Client: An asparagine at the end of a helix lies at the heart of this site on lysoplasmalogenase from Nocardiaceae.

The target is: MRLTDASYTDAAYAAAAVATVVGAATHRSRLHAVAKPLLMPLLAVRSGAHRQPLLALGLGAATLGDIAMIDPDDDRRFTLGASSFAVMQGCWSILLYRNGSRPHSADVAPRVLGWAVGAVVATRCSPTVAPVSMAYGIALGTMSVLGADGDTRAVVGSTLFTVSDALVLARRVISDDRARTALEAVVLTTYIAAQYALVDSLTVSRRE

My starting nanobody is: EVQLVESGGGLVQAGGSLRLSCVASGITLEDSRMAWYRQPPGNERDWVATIDPDYIKYADSVKGRFTVSRDNAKNTLYLQMNSLEPEDTATYYCWDMYNEIWGQGTLVTVSS

Computed backbone of the complex, before any changes:
């Protein structure tokens, strides 16, 4: 991909990101629903993902997850989204492992604790989605452990992804409408930044 | 088509050094993320080091003893192995992450 093409895809990603967040924050559901599914395809174009099968599969799964999570309060859509993102987390984990990331006990322990806390919250406060949330948490935790051993982009991206997903669960258990709207904006913003950093870290260089 | 050819393996006494080479064709190594792996006899392939334009990372077992470098003019990846130990005995492979291509490997045997 040429440098000028990267500038255009970065601008398009930023525009889709703003539209996604603003659409959610101002309750413009059509704007949100149109903009959100463009995010991961734009990263796929930016990264040349058609040349990297696991990256393409992960971005495809993330696109399906983004579509499902347009309405994250619907339990069936939440389940489909979590399942789709679990596939993506598997793809990111394999790619991180291939880059030399390895699990270390210092990184594993806090992720197990975080998973346990999330499992308690899900089973007590959102029991219909608890099984899929707990299964997804294992996938996220695996990716996050490997991301902690990656380059700076992988560390930043996996951390932001973990924060974003923690806030998804928190939003499901909060009833205040203003807090829910603010949380969704933070979830989307952290997610959008996380994927940009992670995909950048996982993209191999151009070749002749 | 992409091809990777490793060379430089052989028999060396413990404490010795070897330099392995991986010559690439069909790709430009300067722009690629590459790795060295090794497969000890009877074991699975194990990661040794990764190099890309932005960083180099080593496995803990080889850190301080092995150095990865590349010569862009020769389109060649190097693995300098110092202070070799018998547990470093393995077939060493270079790996092109973009095309998912392995070289044929070069055997390194470290005798005590």
């Amino acid at each position: 991909m040429r440098l000028t093409d990267a500038s255009y895809t970065d601008a398009a990603y930023a525009a889709a990101a703003v539209a996604t967040v603003v659409g959610a924050a101002t309750h413009r559901s059509r704007l949100h629903a149109v903009a959100k599914p463009l995010l991961m395809p734009l990263l796929a174009v930016r990264s040349g993902a058609h040349r990297q099968p696991l990256l393409a599969l992960g971005l495809g799964a993330a696109t399906l997850g983004d579509i499902a999570m347009i309405d994250p309060d619907d339990d069936r859509r939440f389940t489909l989204g979590a399942s789709s993102f679990a596939v993506m987390q598997g793809c990111w984990s394999i790619l991180l492992y291939r880059n030399g990331s390895r699990p270390h006990s210092a990184d594993v322990a806090p992720r197990v604790l975080g998973w346990a806390v999330g499992a308690v919250v899900a089973t007590r406060c959102s029991p219909t989605v608890a099984p899929v949330s707990m299964a997804y948490g294992i996938a996220l935790g695996t990716m996050s452990v490997l991301g902690a051993d990656g380059d700076t982009r992988a560390v930043v991206g996996s951390t932001l992804f973990t924060v974003s997903d923690a806030l998804v669960l928190a939003r499901r258990v909060i009833s205040d409408d203003r807090a829910r709207t603010a949380l969704e904006a933070v979830v989307l913003t952290t997610y959008i930044a996380a994927q940009y950093a992670l995909v950048d870290s996982l993209t191999v260089s151009r070749r002749e | 088509e992409v091809q990777l050819v490793e060379s430089g393996g052989g028999l060396v006494q413990a404490g010795g050094s070897l330099r392995l080479s991986c010559v690439a064709s069909g790709i430009t190594l300067e722009d690629s993320r590459m790795a060295w792996y090794r497969q000890p006899p009877g074991n699975e392939r194990d990661w040794v080091a990764t190099i890309d334009p932005d960083y180099i990372k080593y496995a803990d077992s080889v850190k301080g003893r092995f150095t990865v470098s590349r010569d862009n003019a020769k389109n060649t990846l190097y693995l300098q192995m110092n202070s070799l130990e018998p547990e470093d005995t393995a077939t060493y492979y270079c790996w092109d992450m973009y095309n998912e291509i392995w070289g044929q490997g070069t055997l390194v045997t470290v005798s005590s």

How do they meet?

Consultant: That asparagine, target N99, contacts binder R33, T50 and M97. Nearby, binder K57 pairs with target D149, and binder E100 with target R98. Numbering is sequential along each chain, with no antibody scheme. All structures and binding effects here come from computer prediction, not laboratory measurement.

Client: The binder has its own N99, in CDR3, with no stable target contact. Does N99H strengthen binding?

Consultant: No, predicted binding stays about the same. Histidine finds no lasting partner either. The starting design remains the reference, the best so far, on which each variant is built.

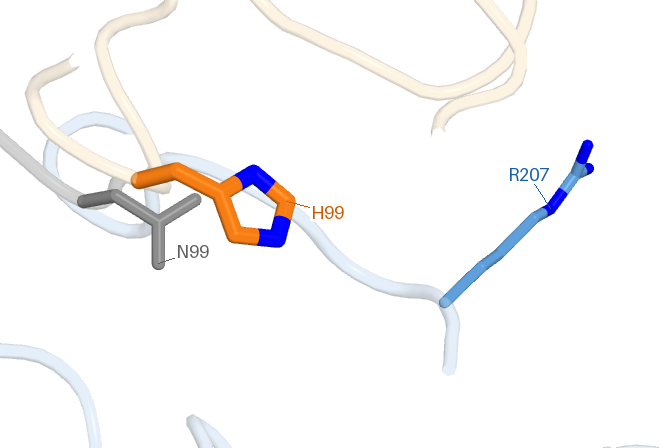
Binder N99H near target R207, with the old side chain gray, the new one orange and target residues blue. Dashes in these pictures mark polar contacts in a single prediction; the description keeps to bonds found in a majority of the models.

Client: Binder T28, in CDR1, also lacks a steady partner. Is it true that T28K would leave binding unaffected?

Consultant: Yes, essentially unaffected in the model. Lysine only grazes target E208, probably too little for the opposite charges to matter. Binder K57 gains a hydrogen bond to the target's D149 backbone, but the reference stands.

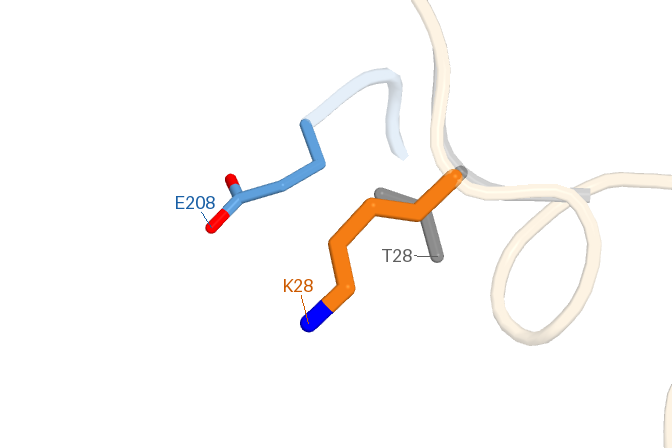
Binder T28K beside target E208.

Client: Binder D31, in CDR1, brushes target S205 and R206. In which direction does D31S push binding?

Consultant: Nowhere; predicted binding stays put, as does the reference. Serine skims target R206 and R207, and the same K57 hydrogen bond appears. This position seems peripheral.

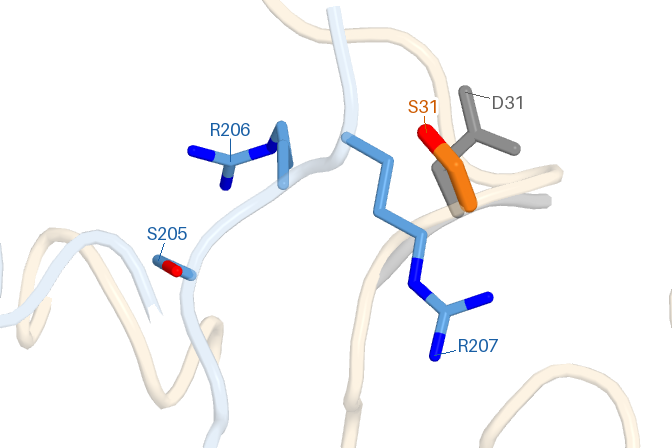
Binder D31S with target S205, R206 and R207.

Client: Binder Y55, in CDR2, rests against target D151. Y55G: good idea or bad idea?

Consultant: Bad idea; predicted binding drops sharply, and the binder can no longer be placed reliably. Glycine removes the ring, which probably provides important packing.

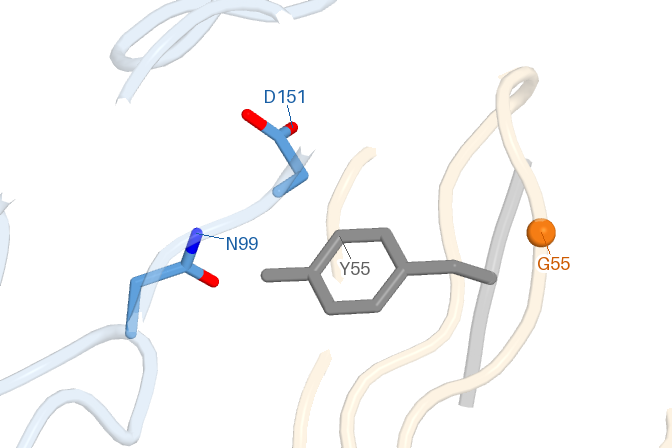
Binder Y55G with target N99 and D151.

Client: Binder M97, in CDR3, lies against target R98, N99 and V204. Does M97S strengthen binding?

Consultant: No, computed binding is about level, so methionine stays. Serine keeps only the V204 contact, suggesting that methionine's bulk contributes little.

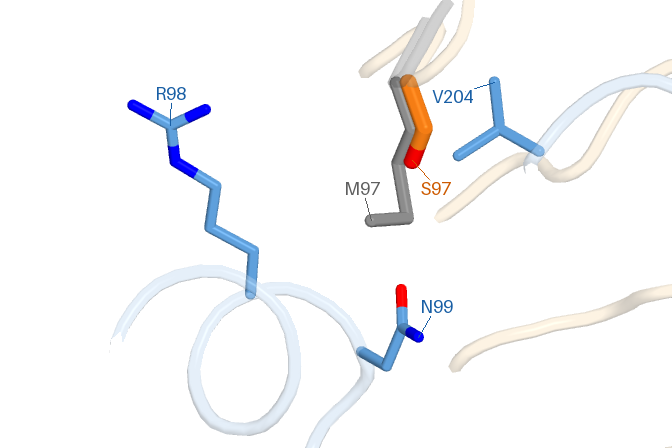
Binder M97S with target R98, N99 and V204.

Client: Binder E100, in CDR3, forms a salt bridge with target R98. Would E100D leave binding unaffected?

Consultant: No, binding is predicted to rise, and this variant becomes the reference. The shorter aspartate keeps the charge but holds no steady target contact, so the contacts don't explain the gain.

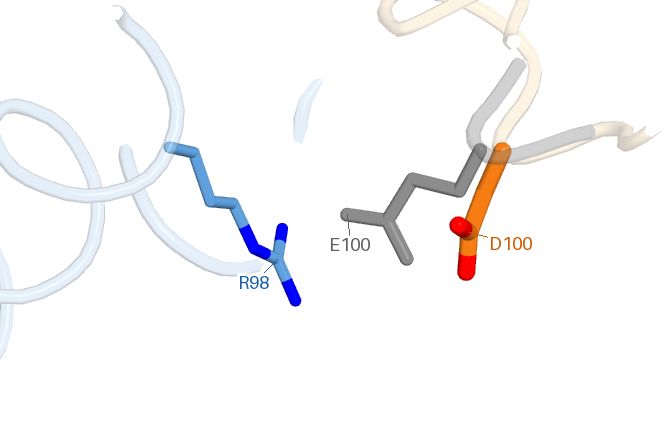
Binder E100D beside target R98.

Client: Binder D52, in CDR2, lightly touches target R153. Which way does D52E push binding?

Consultant: Steeply downward in the prediction, with no dependable bound arrangement. The charge is unchanged, so the extra length may be hard to accommodate.

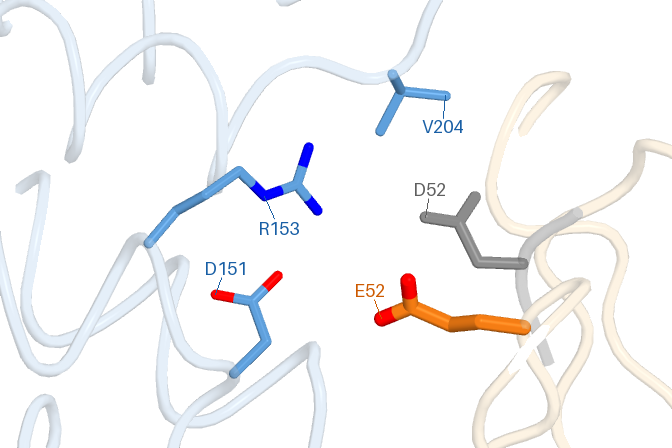
Binder D52E with target D151, R153 and V204.

Client: Binder T50, in CDR2, hydrogen-bonds to the backbone of target N99. Is T50Y a good idea or a bad one?

Consultant: A bad one; modelled binding falls a long way, and the binder's placement becomes uncertain. A large ring probably cannot fit where threonine reaches the backbone.

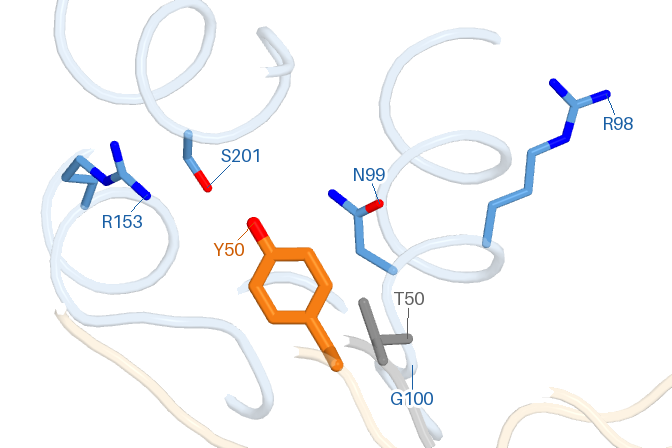
Binder T50Y with target R98, N99, G100, R153 and S201.

Client: In the reference, binder W95 of CDR3 leans on target R98. Does W95D strengthen binding?

Consultant: No, predicted binding gets weaker. Aspartate makes no lasting contact, and binder Y98 loses its packing against target S205. A broad ring apparently serves better here than a short acid, despite the nearby arginine.

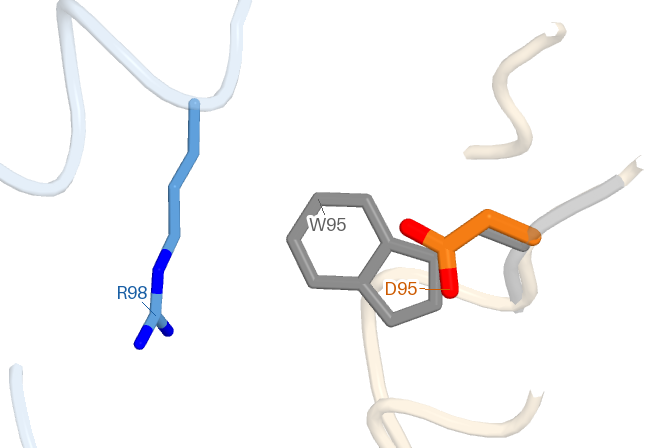
Binder W95D beside target R98.

Client: Binder Y98, in CDR3, hydrogen-bonds to target R51 and lies against R51, V204 and S205. Is it true that Y98I would leave binding unaffected?

Consultant: No, binding is expected to drop. Isoleucine retains only the V204 contact. A wholly nonpolar side chain may suit the area around R51 poorly.

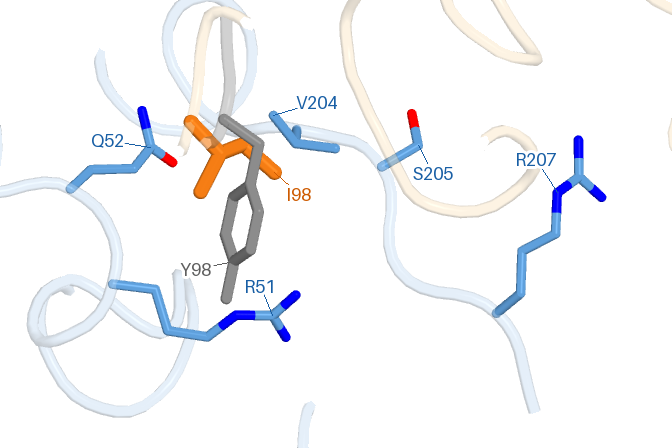
Binder Y98I with target R51, Q52, V204, S205 and R207.

Client: Back to binder Y55, resting on target D151. In which direction does Y55T push binding?

Consultant: Far downward, by prediction, and no trustworthy pose emerges. With threonine and glycine both faring badly, the position seems to need tyrosine's size or flat surface. The reference still carries only E100D.

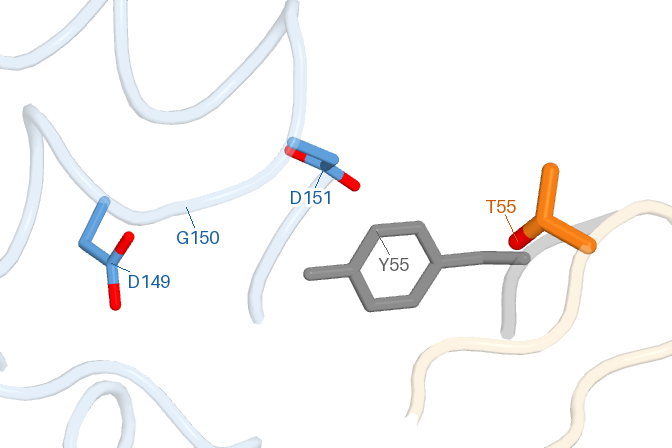
Binder Y55T with target D149, G150 and D151.

Client: Binder M97 now sits against target R98 and N99. M97N: good idea or bad idea?

Consultant: Good idea; predicted affinity rises greatly, making this the reference. Asparagine hydrogen-bonds to target N99 and T203 and the backbones of L202 and V204. It also nestles against T203, while its own backbone bonds to target Q52.

Elsewhere, binder R33 gains a salt bridge to target D151 and binder K57 bonds to the target backbone at G100 and D149, though binder Y98 leaves target V204. An amide both donates and accepts hydrogen bonds, and likely links polar groups that methionine cannot satisfy and serine is too short to span.

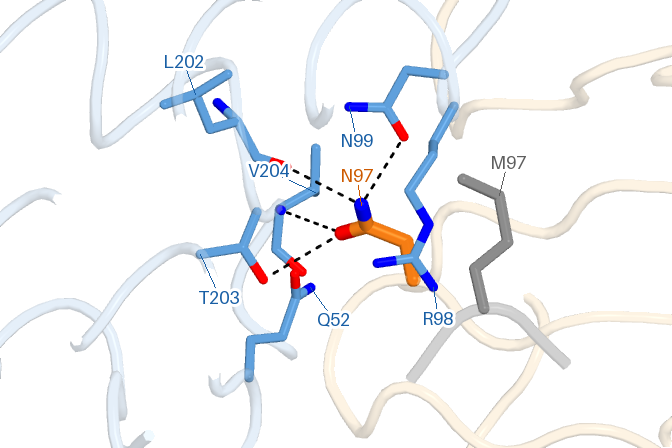
Binder M97N with target Q52, R98, N99, L202, T203 and V204.

Client: In this reference, binder Y98 still bonds to target R51 and presses on R51 and S205. Does Y98I strengthen binding here?

Consultant: No, computed binding gets much weaker, so tyrosine stays. Isoleucine again contacts just target V204. Binder R33 trades its salt bridge with target D151 for a hydrogen bond to target N99, and binder N97 loses its bond to target Q52. Binder D52 escapes the like charge of D151, evidently without compensating. The disturbance seems to spread across the interface.

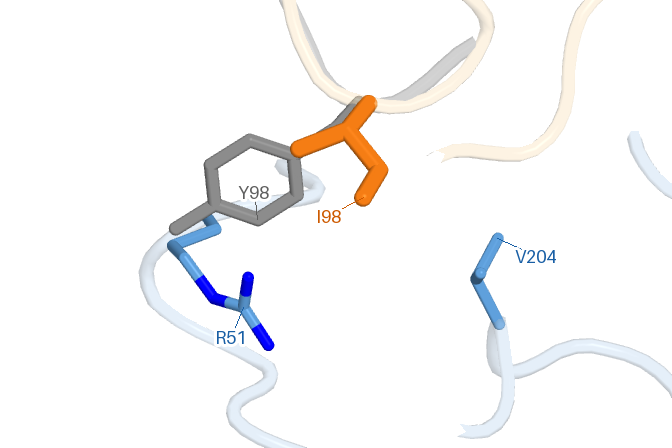
Binder Y98I with target R51 and V204, the old binder laid onto the new pose.

Client: Binder I56, in CDR2, has no persistent target contact. Would I56L leave binding unaffected?

Consultant: No, predicted binding rises, and the substitution joins the reference. Leucine has no steady contact either. Binder Y55 gains packing against target G150, binder R33 switches from packing against target N99 to hydrogen-bonding with it, and binder K57 loses its bonds to the target backbone. The benefit may be indirect, through the shape of CDR2.

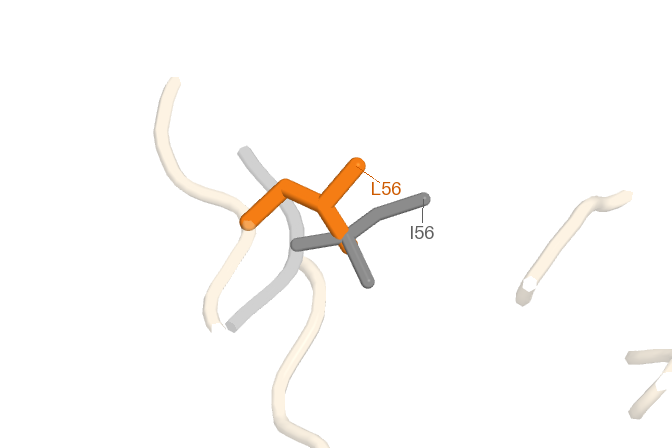
Binder I56L, with no target residue close enough to be drawn.

Client: Binder Y98 now bonds to the backbone of target M1, besides its contacts with target R51 and S205. Which way does Y98T push binding?

Consultant: Nowhere much in the model, so the reference is unchanged. Threonine only brushes target R51, Q52, T203 and V204. Binder Y37 settles against target R98, and binder R33 and W47 against target N99. Hydrogen bonds are lost from R33 to that asparagine and from binder N97 to the target's V204 backbone.

The ring thus appears dispensable here. Threonine's hydroxyl may suit these polar surroundings better than isoleucine does, though the variants come from different references.

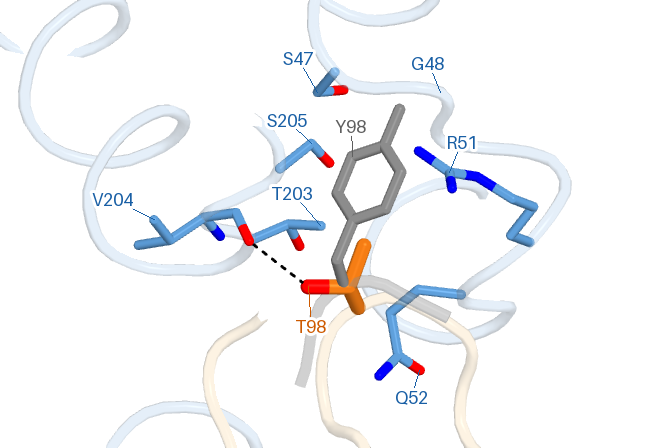
Binder Y98T with target R51, Q52, T203, V204 and their neighbours.

Client: Which design comes out best overall?

Consultant: The one combining I56L, M97N and E100D. It is predicted to bind far better than the start, with a confidently modelled interface.

Its sequence is: EVQLVESGGGLVQAGGSLRLSCVASGITLEDSRMAWYRQPPGNERDWVATIDPDYLKYADSVKGRFTVSRDNAKNTLYLQMNSLEPEDTATYYCWDNYNDIWGQGTLVTVSS

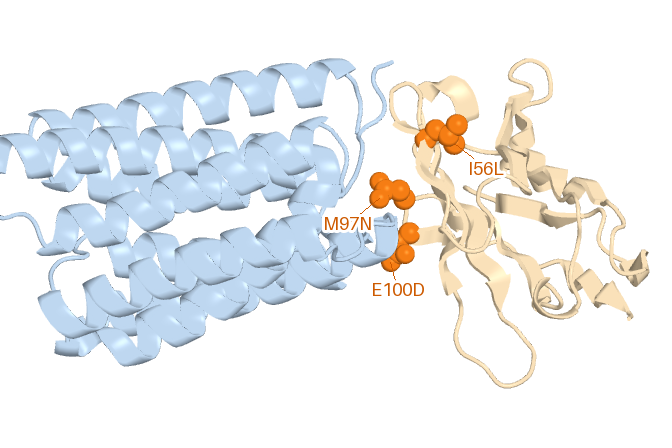
The whole final complex, with the target pale blue, the binder pale orange and side chains that differ from the start as orange spheres.

Client: So what does this target want from a binder?

Consultant: The predictions favor an amide at binder position 97, hydrogen-bonding to target N99 and the backbone of L202 and V204. They favor aromatic rings at 55, against target G150 and D151, and at 95, which ends up against target N99. Position 98, near target R51, accepts tyrosine or threonine, both bearing hydroxyls.

In the final model, binder R33, K57 and D100 form salt bridges with target D151, D149 and R98 respectively, although no variant tests R33 or K57. Aspartate at 100 and leucine at 56 are preferred for reasons that remain uncertain, while the substitutions at binder 28, 31 and 99 change little.

The predictions favor keeping binder T50 and D52 compact, and avoiding small residues at 55, aspartate at 95 and isoleucine at 98.